Antibody substitutions at the surface of a SprT-like protein

The surface this antibody Fv covers, on a SprT-like family protein from Carnobacterium, is made mostly of helices and their adjoining loops, with polar and charged side chains interspersed among hydrophobic ones. Every structure and binding outcome here is computed rather than measured.

Target sequence: MSYKSRKRKSEYRKKTQLFYNLVRQSREWAISQYGVKIDISIFLNSKKTDSLLKNNQSGYILSSSEDVPKKIVISKEFLEKNKPIDIQAIIQHEFLHYIGWKLDKGFDDGDEWFENQLARNLLYSNYNIFLNYALLS

Starting antibody: VH: EVQLVQSGAEVKKPGASVKVSCKASGYIPLGSVFHWVRQAPGQGLEWIGGIGYSNGKTIYRRKFQGRVTMTADTSTSTVYMELSSLRSEDTAVYYCARMEQLALFYWGQGTLVTVSS VL: DVQVTQSPSSLSASVGDRVTITCRSSQSLSDKDGDNYLSWYLHKPGKAPQLLIYEASKRASGVPDRFSGSGSGTDFTLTISSLQPEDFATYYCMQLSKTPYTFGQGTKVEIK

Co-folded model of the target and the binder:
């Protein structure tokens, strides 16, 4: 194993450990803020092996045909290119989809409950331009 | 047990700045949001703004926009509020609080800031 | 901005009295899923505020059962079923529905 290969493996291990630490802390956040245990699988997948990850996608939640959440996936490429604070924000965003489903709320992007939770947690929204503007100032 | 401990009382002149600290003694979930609230003498409670503990994002009440800066230091479990261009009407007790379940569950003891000539 | 108005601004009561405080919002604090973004706090001079009720009707841990909250939409009520000596304080409602988050002006409960 070459020096460059050992260095890449060490850096990958550090990033993977960071990811699992952020997931653990985000599970604790979900219990603390919503009383919800995140009890579905969370995966760290490469866009090279996961055809559901698009080039610019940070992650997704996969549901059955009955809209029952099955897993959450976070992109390895996003993890590698972004700060821990941005990675944690994406985990929280995906967890809010699950939390909303668990609590029988409007849990999709744009739904009133979901958008309210993004606002109260100071998370960027795909739909609420005024919230995003306030968070930038 | 969660405790929020704030820095001590401050006396400032008009035009100066003040920075109040709020240190948590217990575990802080990474996604927690802290709020700052003040009470001027003879007045009610007034929300100033909020900060995401780990993401550092802020939102401020419009009247404080441009004069307030909130920051967080996760390595010391501390959040801060700095208020600049102080006026006599900024004399108040300043509280930090941590949000949980749609409410401000945990409160600091308060920091008296007095602005006088 | 969402305005929140408490009534009355002050009251005098005796130990054992039933006390009712109302909070009225200029906009609904309920979402279509029935969540109520309103909380109640007790505040004594020289002390930190203390959460009593969250989500309009849920008692915070350690809060005596003589405190209850009710209401939805724009109208909310805090009730103290039998006032105790430690309950003489100022009470605030707070909305967390829309920024800027706002408190009522307060209700001072004084000993008669």
């Amino acid at each position: 194993m070459s020096y460059k290969s050992r260095k890449r493996k060490s850096e990958y291990r550090k990033k993977t450990q960071l990811f699992y630490n952020l997931v653990r802390q985000s599970r604790e956040w979900a219990i603390s803020q919503y009383g919800v245990k995140i009890d579905i699988s969370i995966f760290l997948n490469s866009k090279k092996t996961d055809s559901l990850l698009k080039n610019n996608q940070s992650g997704y939640i996969l549901s059955s045909s009955e809209d029952v959440p099955k897993k959450i996936v976070i992109s390895k490429e996003f993890l590698e290119k972004n700060k821990p604070i941005d990675i944690q924000a994406i985990i929280q965003h995906e967890f809010l989809h699950y939390i909303g489903w668990k609590l029988d709320k409007g849990f999709d992007d744009g739904d009133e409950w979901f958008e309210n939770q993004l606002a109260r947690n100071l998370l960027y929204s795909n739909y609420n331009i005024f919230l995003n503007y306030a968070l930038l100032s | 047990e969660v405790q929020l401990v704030q820095s001590g009382a401050e006396v400032k002149k008009p035009g100066a700045s003040v920075k109040v600290s709020c240190k948590a003694s217990g575990y802080i979930p990474l996604g927690s949001v802290f709020h700052w609230v003040r009470q001027a003498p003879g007045q009610g409670l007034e929300w100033i703004g909020g900060i995401g503990y780990s993401n550092g994002k802020t939102i401020y009440r419009r009247k404080f926009q441009g004069r307030v800066t909130m920051t967080a230091d996760t390595s010391t479990s501390t959040v801060y509020m700095e208020l600049s261009s102080l006026r006599s009407e900024d004399t108040a007790v300043y509280y930090c609080a941590r949000m949980e379940q749609l409410a401000l569950f945990y409160w600091g003891q308060g920091t008296l800031v007095t602005v006088s000539s | 901005d969402v305005q929140v108005t408490q009534s009355p601004s002050s009251l005098s009561a005796s130990v054992g009295d039933r006390v009712t405080i109302t909070c009225r919002s200029s906009q609904s604090l309920s979402d279509k899923d029935g969540d109520n973004y309103l909380s109640w706090y007790l505040h004594k001079p020289g002390k930190a505020p203390q959460l009593l009720i969250y989500e309009a009707s849920k008692r915070a841990s350690g809060v005596p059962d003589r405190f209850s909250g009710s209401g939805s939409g724009t109208d909310f009520t805090l009730t103290i079923s039998s006032l105790q000596p430690e309950d003489f304080a100022t009470y605030y409602c707070m909305q967390l529905s829309k920024t800027p988050y706002t408190f009522g002006q307060g209700t001072k409960v004084e000993i008669k």

Numbering runs sequentially along each chain, without an antibody numbering scheme. At the start, the heavy chain covers target Q25 to Q33, I85, Q88 and R120 to Y124, while the light chain reaches target K105, G106, E112 and Q117. Each trial is compared with the parent sequence, the best design up to that point.

Trial 1 is heavy-chain S54->R, and its predicted affinity seems far lower than the parent's. This CDR-H2 serine hydrogen bonds to target Q88. The variant cannot be placed reliably, so its contacts are unknown, but a long, charged arginine may be ill-suited to the nonpolar target residues nearby.

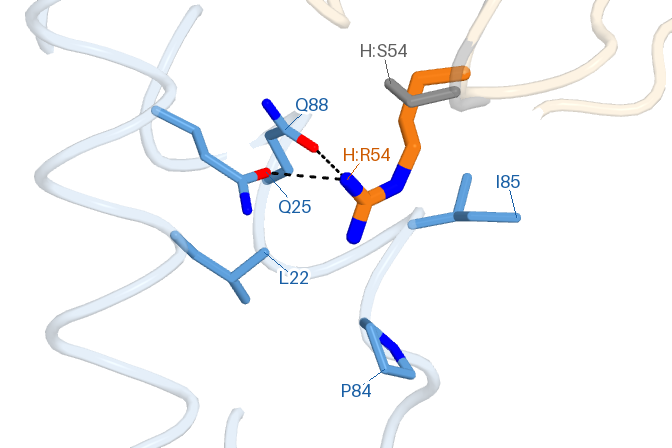
Heavy-chain S54->R near target L22, P84, I85 and Q88, with the old side chain gray, the new one orange and target residues blue. These views use one predicted model apiece and draw its polar contacts as dashes; some don't hold up in repeat predictions, and the text doesn't count them.

Trial 2 pairs heavy-chain G31->A with light-chain D31->K. Their status: predicted affinity greatly diminished. In the parent, the glycine's backbone hydrogen bonds to target W29 and the aspartate rests against target E112. The variant has no dependable structure, and either substitution could be responsible.

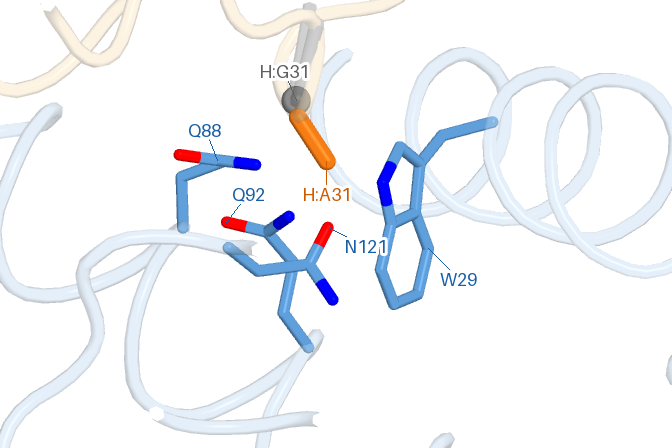
Heavy-chain G31->A laid onto the parent's pose, near target W29, Q88, Q92 and N121.

In trial 3, our model suggests that light-chain Y101->T severely hinders recognition of the target. This CDR-L3 tyrosine only grazes target R120, and the variant's placement is uncertain, so contacts do not explain the loss. The ring might support the antibody's own loops.

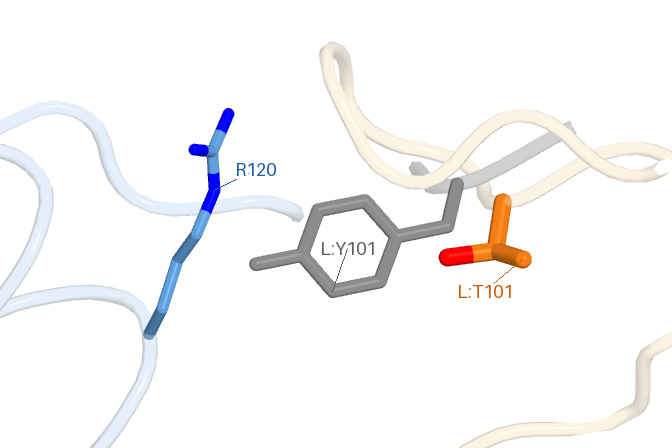
Light-chain Y101->T beside target R120.

So here's the deal with trial 4, heavy-chain Q101->L: it is predicted to bind about the same. The CDR-H3 glutamine lies against target Q33, whereas leucine leans on target Y34, apparently an even trade. The starting design remains the parent sequence.

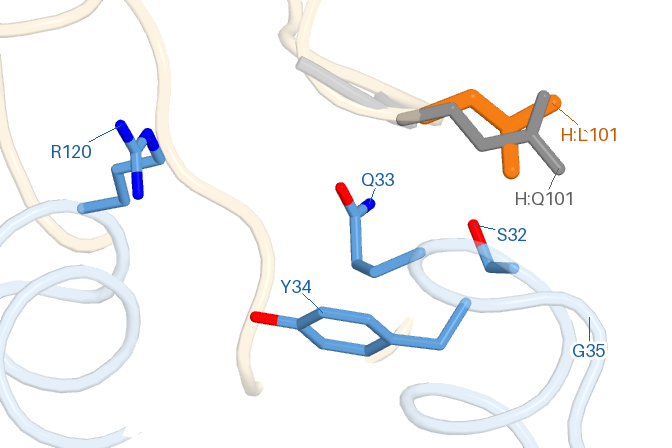
Heavy-chain Q101->L near target S32, Q33, Y34 and R120.

Trial 5 makes heavy-chain G31->E, and modelled affinity appears far lower. No trustworthy structure shows what becomes of the backbone bond to target W29. Glycine fits tight spaces and allows unusual backbone angles, and CDR-H1 may need either property here.

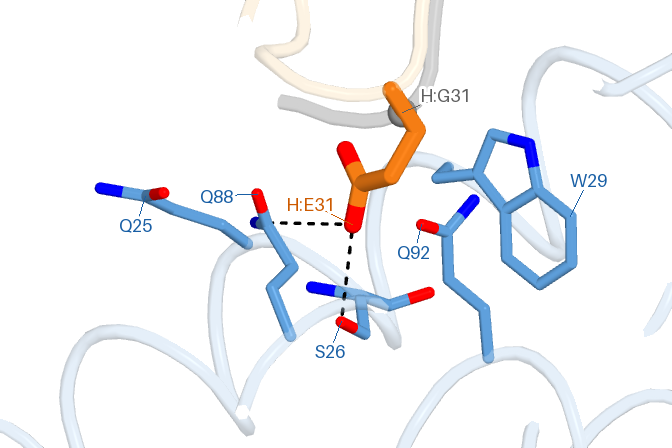
Heavy-chain G31->E near target Q25, W29, Q88 and Q92.

The status of trial 6, light-chain T99->F: predicted affinity improved. Threonine has no stable target contact, but phenylalanine reaches from CDR-L3 to target A119 and L122, probably burying hydrophobic surface. Light-chain Y37 and K98 also gain contact with target N116 and F130, respectively. Hydrogen bonds from heavy-chain K57 to target Y124 and light-chain Y37 to target Q117 are lost. This variant becomes the parent sequence.

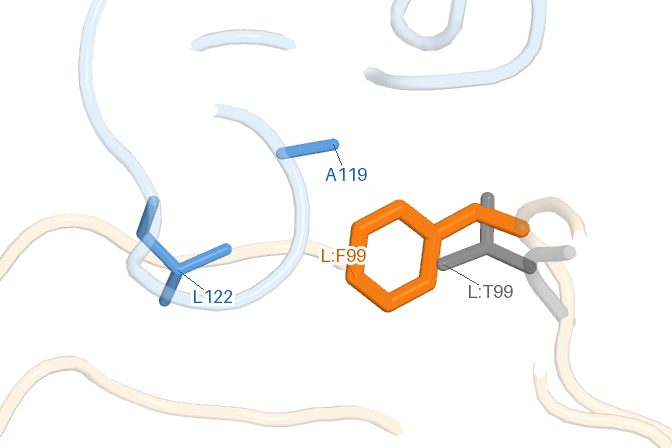
Light-chain T99->F beside target A119 and L122.

For trial 7, the model suggests that light-chain D33->A has little effect on recognition. Alanine keeps the contact with target K105 but gives up a hydrogen bond to the backbone of target G106, which therefore looks dispensable. The parent keeps its aspartate.

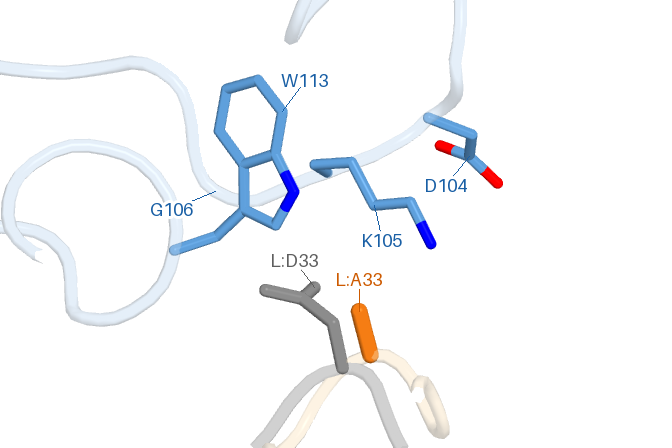
Light-chain D33->A near target D104, K105, G106 and W113.

Trial 8 combines heavy-chain G31->K with light-chain S97->F, and the pair is predicted to bind far worse. In this parent, the glycine lightly brushes target W29, Q88, Q92 and N121, and the serine skims target N116 and F130. The variant yields no reliable arrangement. The substitutions cannot be separated, though the result fits a need for glycine.

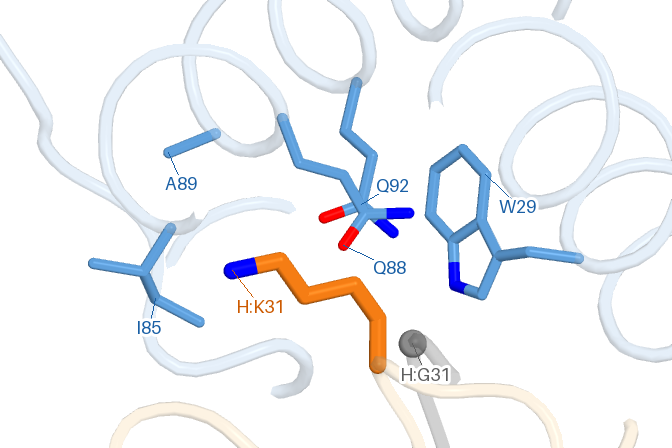
Heavy-chain G31->K near target W29, I85, Q88 and Q92.

With heavy-chain L30->S in trial 9, computed affinity is seemingly about the same. Leucine sits against target Q25. Serine keeps that contact and hydrogen bonds to target Q25 and Q88, while light-chain Y37 regains its bond to target Q117. Polar bonds may offset the lost nonpolar bulk. Leucine stays.

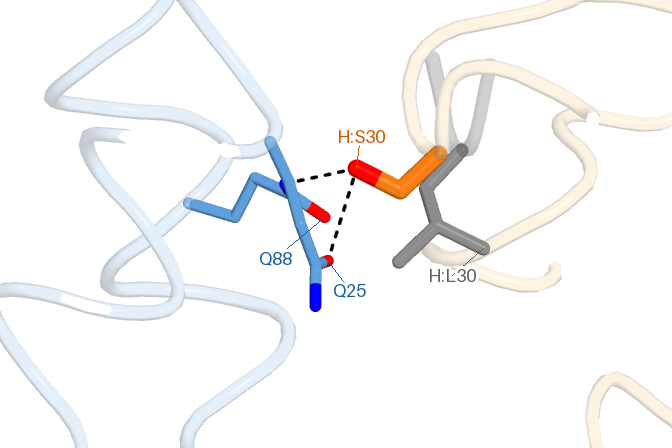
Heavy-chain L30->S beside target Q25 and Q88.

Trial 10 is heavy-chain Q101->N. Its status: predicted affinity retained. Glutamine now has only a faint contact with target Q33, while the asparagine's backbone hydrogen bonds to target R120. Light-chain D35 also meets target K105, and the backbone of light-chain S97 bonds to target N116. These additions bring no clear advantage, and the parent is unchanged.

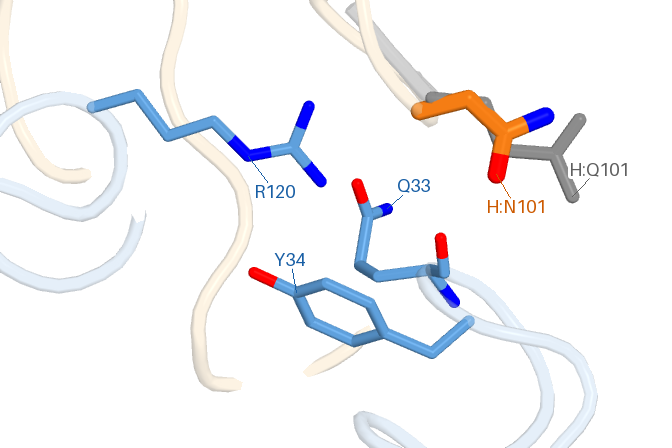
Heavy-chain Q101->N near target Q33, Y34 and R120.

In trial 11, our model suggests that heavy-chain S54->F enhances recognition. Serine's hydrogen bond to target Q88 gives way to a ring nestled against target L22, P84, I85 and Q88. This largely nonpolar patch plausibly suits an uncharged aromatic group much better than arginine. Light-chain D35 gains contact with target K105 and light-chain Y37 bonds to target Q117, while light-chain K98 leaves target F130. The substitution is carried forward.

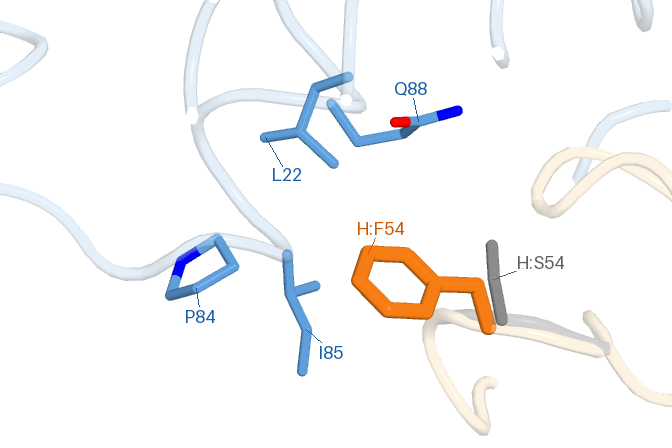
Heavy-chain S54->F beside target L22, P84, I85 and Q88.

Here's the deal with trial 12, light-chain F99->M: it is expected to bind far worse. The parent's ring presses against target R120 and L122, whereas methionine only skims those residues and target A119, F130 and L131. The backbone bond from heavy-chain M99 to target Q33 also disappears. Hydrophobicity alone seems insufficient, and the ring's flat, rigid shape probably matters.

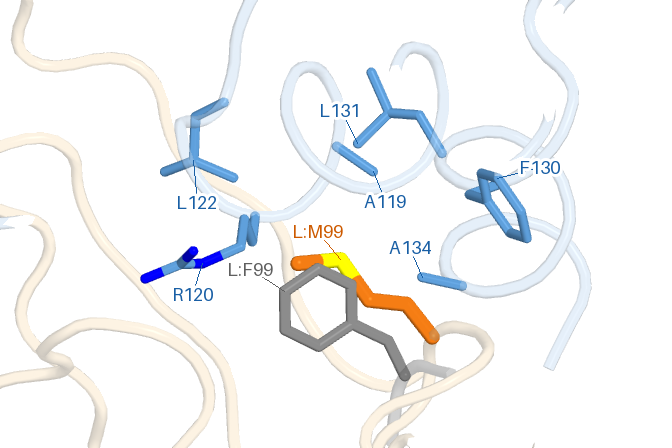
Light-chain F99->M near target A119, R120, L122 and F130.

Trial 13 joins heavy-chain M99->E and E100->S, and predicted affinity appears higher. Where methionine bonds to target Q33 through its backbone, the new glutamate lies against Q33 and bonds through its side chain. At heavy-chain position 100, serine loses glutamate's close packing with target S32 but still hydrogen bonds to it, now to its backbone too.

Nearby, heavy-chain R98 gains a hydrogen bond to target S32, and heavy-chain L102 settles against target Q33 and bonds to it through the backbone. CDR-H3 seems to fit this polar stretch more closely, though neither substitution can take the credit alone. Both enter the parent sequence.

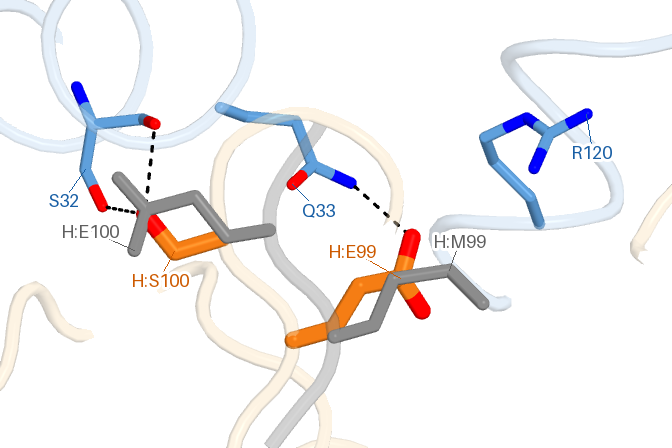
Heavy-chain M99->E and E100->S near target S32, Q33 and R120.

Trial 14 repeats heavy-chain Q101->N in the altered loop, with predicted affinity retained. Both residues make backbone-to-backbone hydrogen bonds with target S32 and Q33, which likely explains why side-chain length matters little. Glutamine stays.

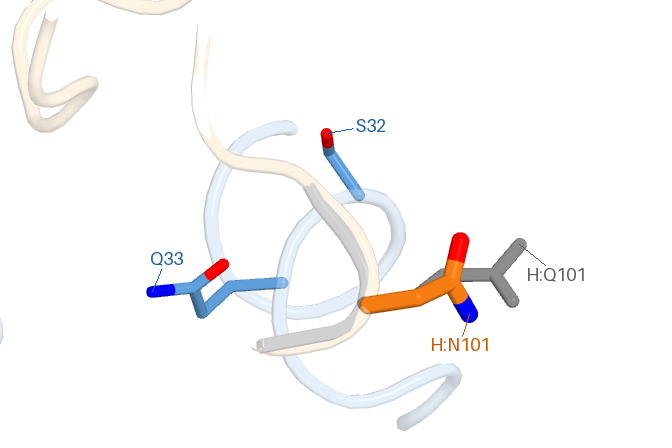
Heavy-chain Q101->N beside target S32 and Q33.

For trial 15, the model suggests that heavy-chain F54->V hinders recognition. Phenylalanine spans target L22, P84, I85 and Q88, but valine scarcely reaches I85. Heavy-chain N55 picks up contact with target I85, apparently too little to replace the ring.

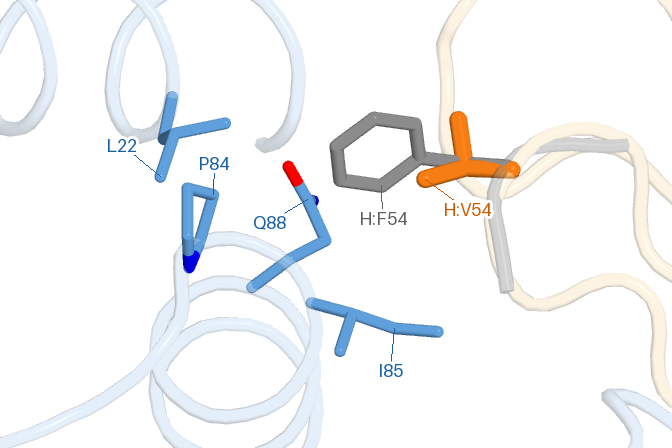
Heavy-chain F54->V near target L22, P84, I85 and Q88.

Trial 16 pairs heavy-chain F54->G with light-chain K32->S, and this variant is predicted to bind about the same. Glycine also gives up the ring's contacts, just brushing target I85. The light-chain serine keeps lysine's backbone bond to target E112 and adds a side-chain bond. Heavy-chain N55 meets target I85, and heavy-chain K57 bonds to target Y124 again. These gains, or glycine's flexibility, may compensate, but neither substitution is tested alone. The parent stands.

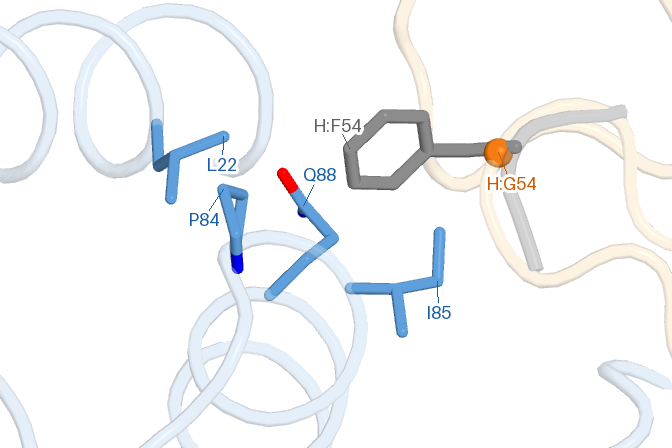
Heavy-chain F54->G near target L22, P84, I85 and Q88.

The best design overall carries light-chain T99->F and heavy-chain S54->F, M99->E and E100->S. It has a confidently modelled interface and is predicted to bind far better than the start.

Its sequence: VH: EVQLVQSGAEVKKPGASVKVSCKASGYIPLGSVFHWVRQAPGQGLEWIGGIGYFNGKTIYRRKFQGRVTMTADTSTSTVYMELSSLRSEDTAVYYCARESQLALFYWGQGTLVTVSS VL: DVQVTQSPSSLSASVGDRVTITCRSSQSLSDKDGDNYLSWYLHKPGKAPQLLIYEASKRASGVPDRFSGSGSGTDFTLTISSLQPEDFATYYCMQLSKFPYTFGQGTKVEIK

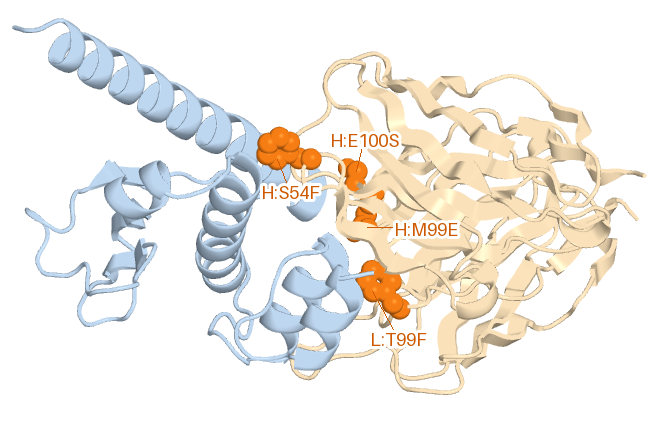
The whole complex, with the target pale blue, the antibody pale orange and side chains that differ from the start as orange spheres.

Against this target, the predictions favor aromatic rings on the nonpolar patches: light-chain F99 against target R120 and L122, and heavy-chain F54 against target L22, P84, I85 and Q88. At target S32 and Q33 they favor a hydrogen-bonding CDR-H3, with heavy-chain E99 and S100 together. Heavy-chain positions 30 and 101 and light-chain position 33 tolerate the alternatives tried.

The predictions also favor keeping heavy-chain G31 and light-chain Y101, and avoiding methionine at light-chain 99 and arginine or valine at heavy-chain 54. Glycine at that last position holds level alongside light-chain S32, so the ring there may not be the only workable choice.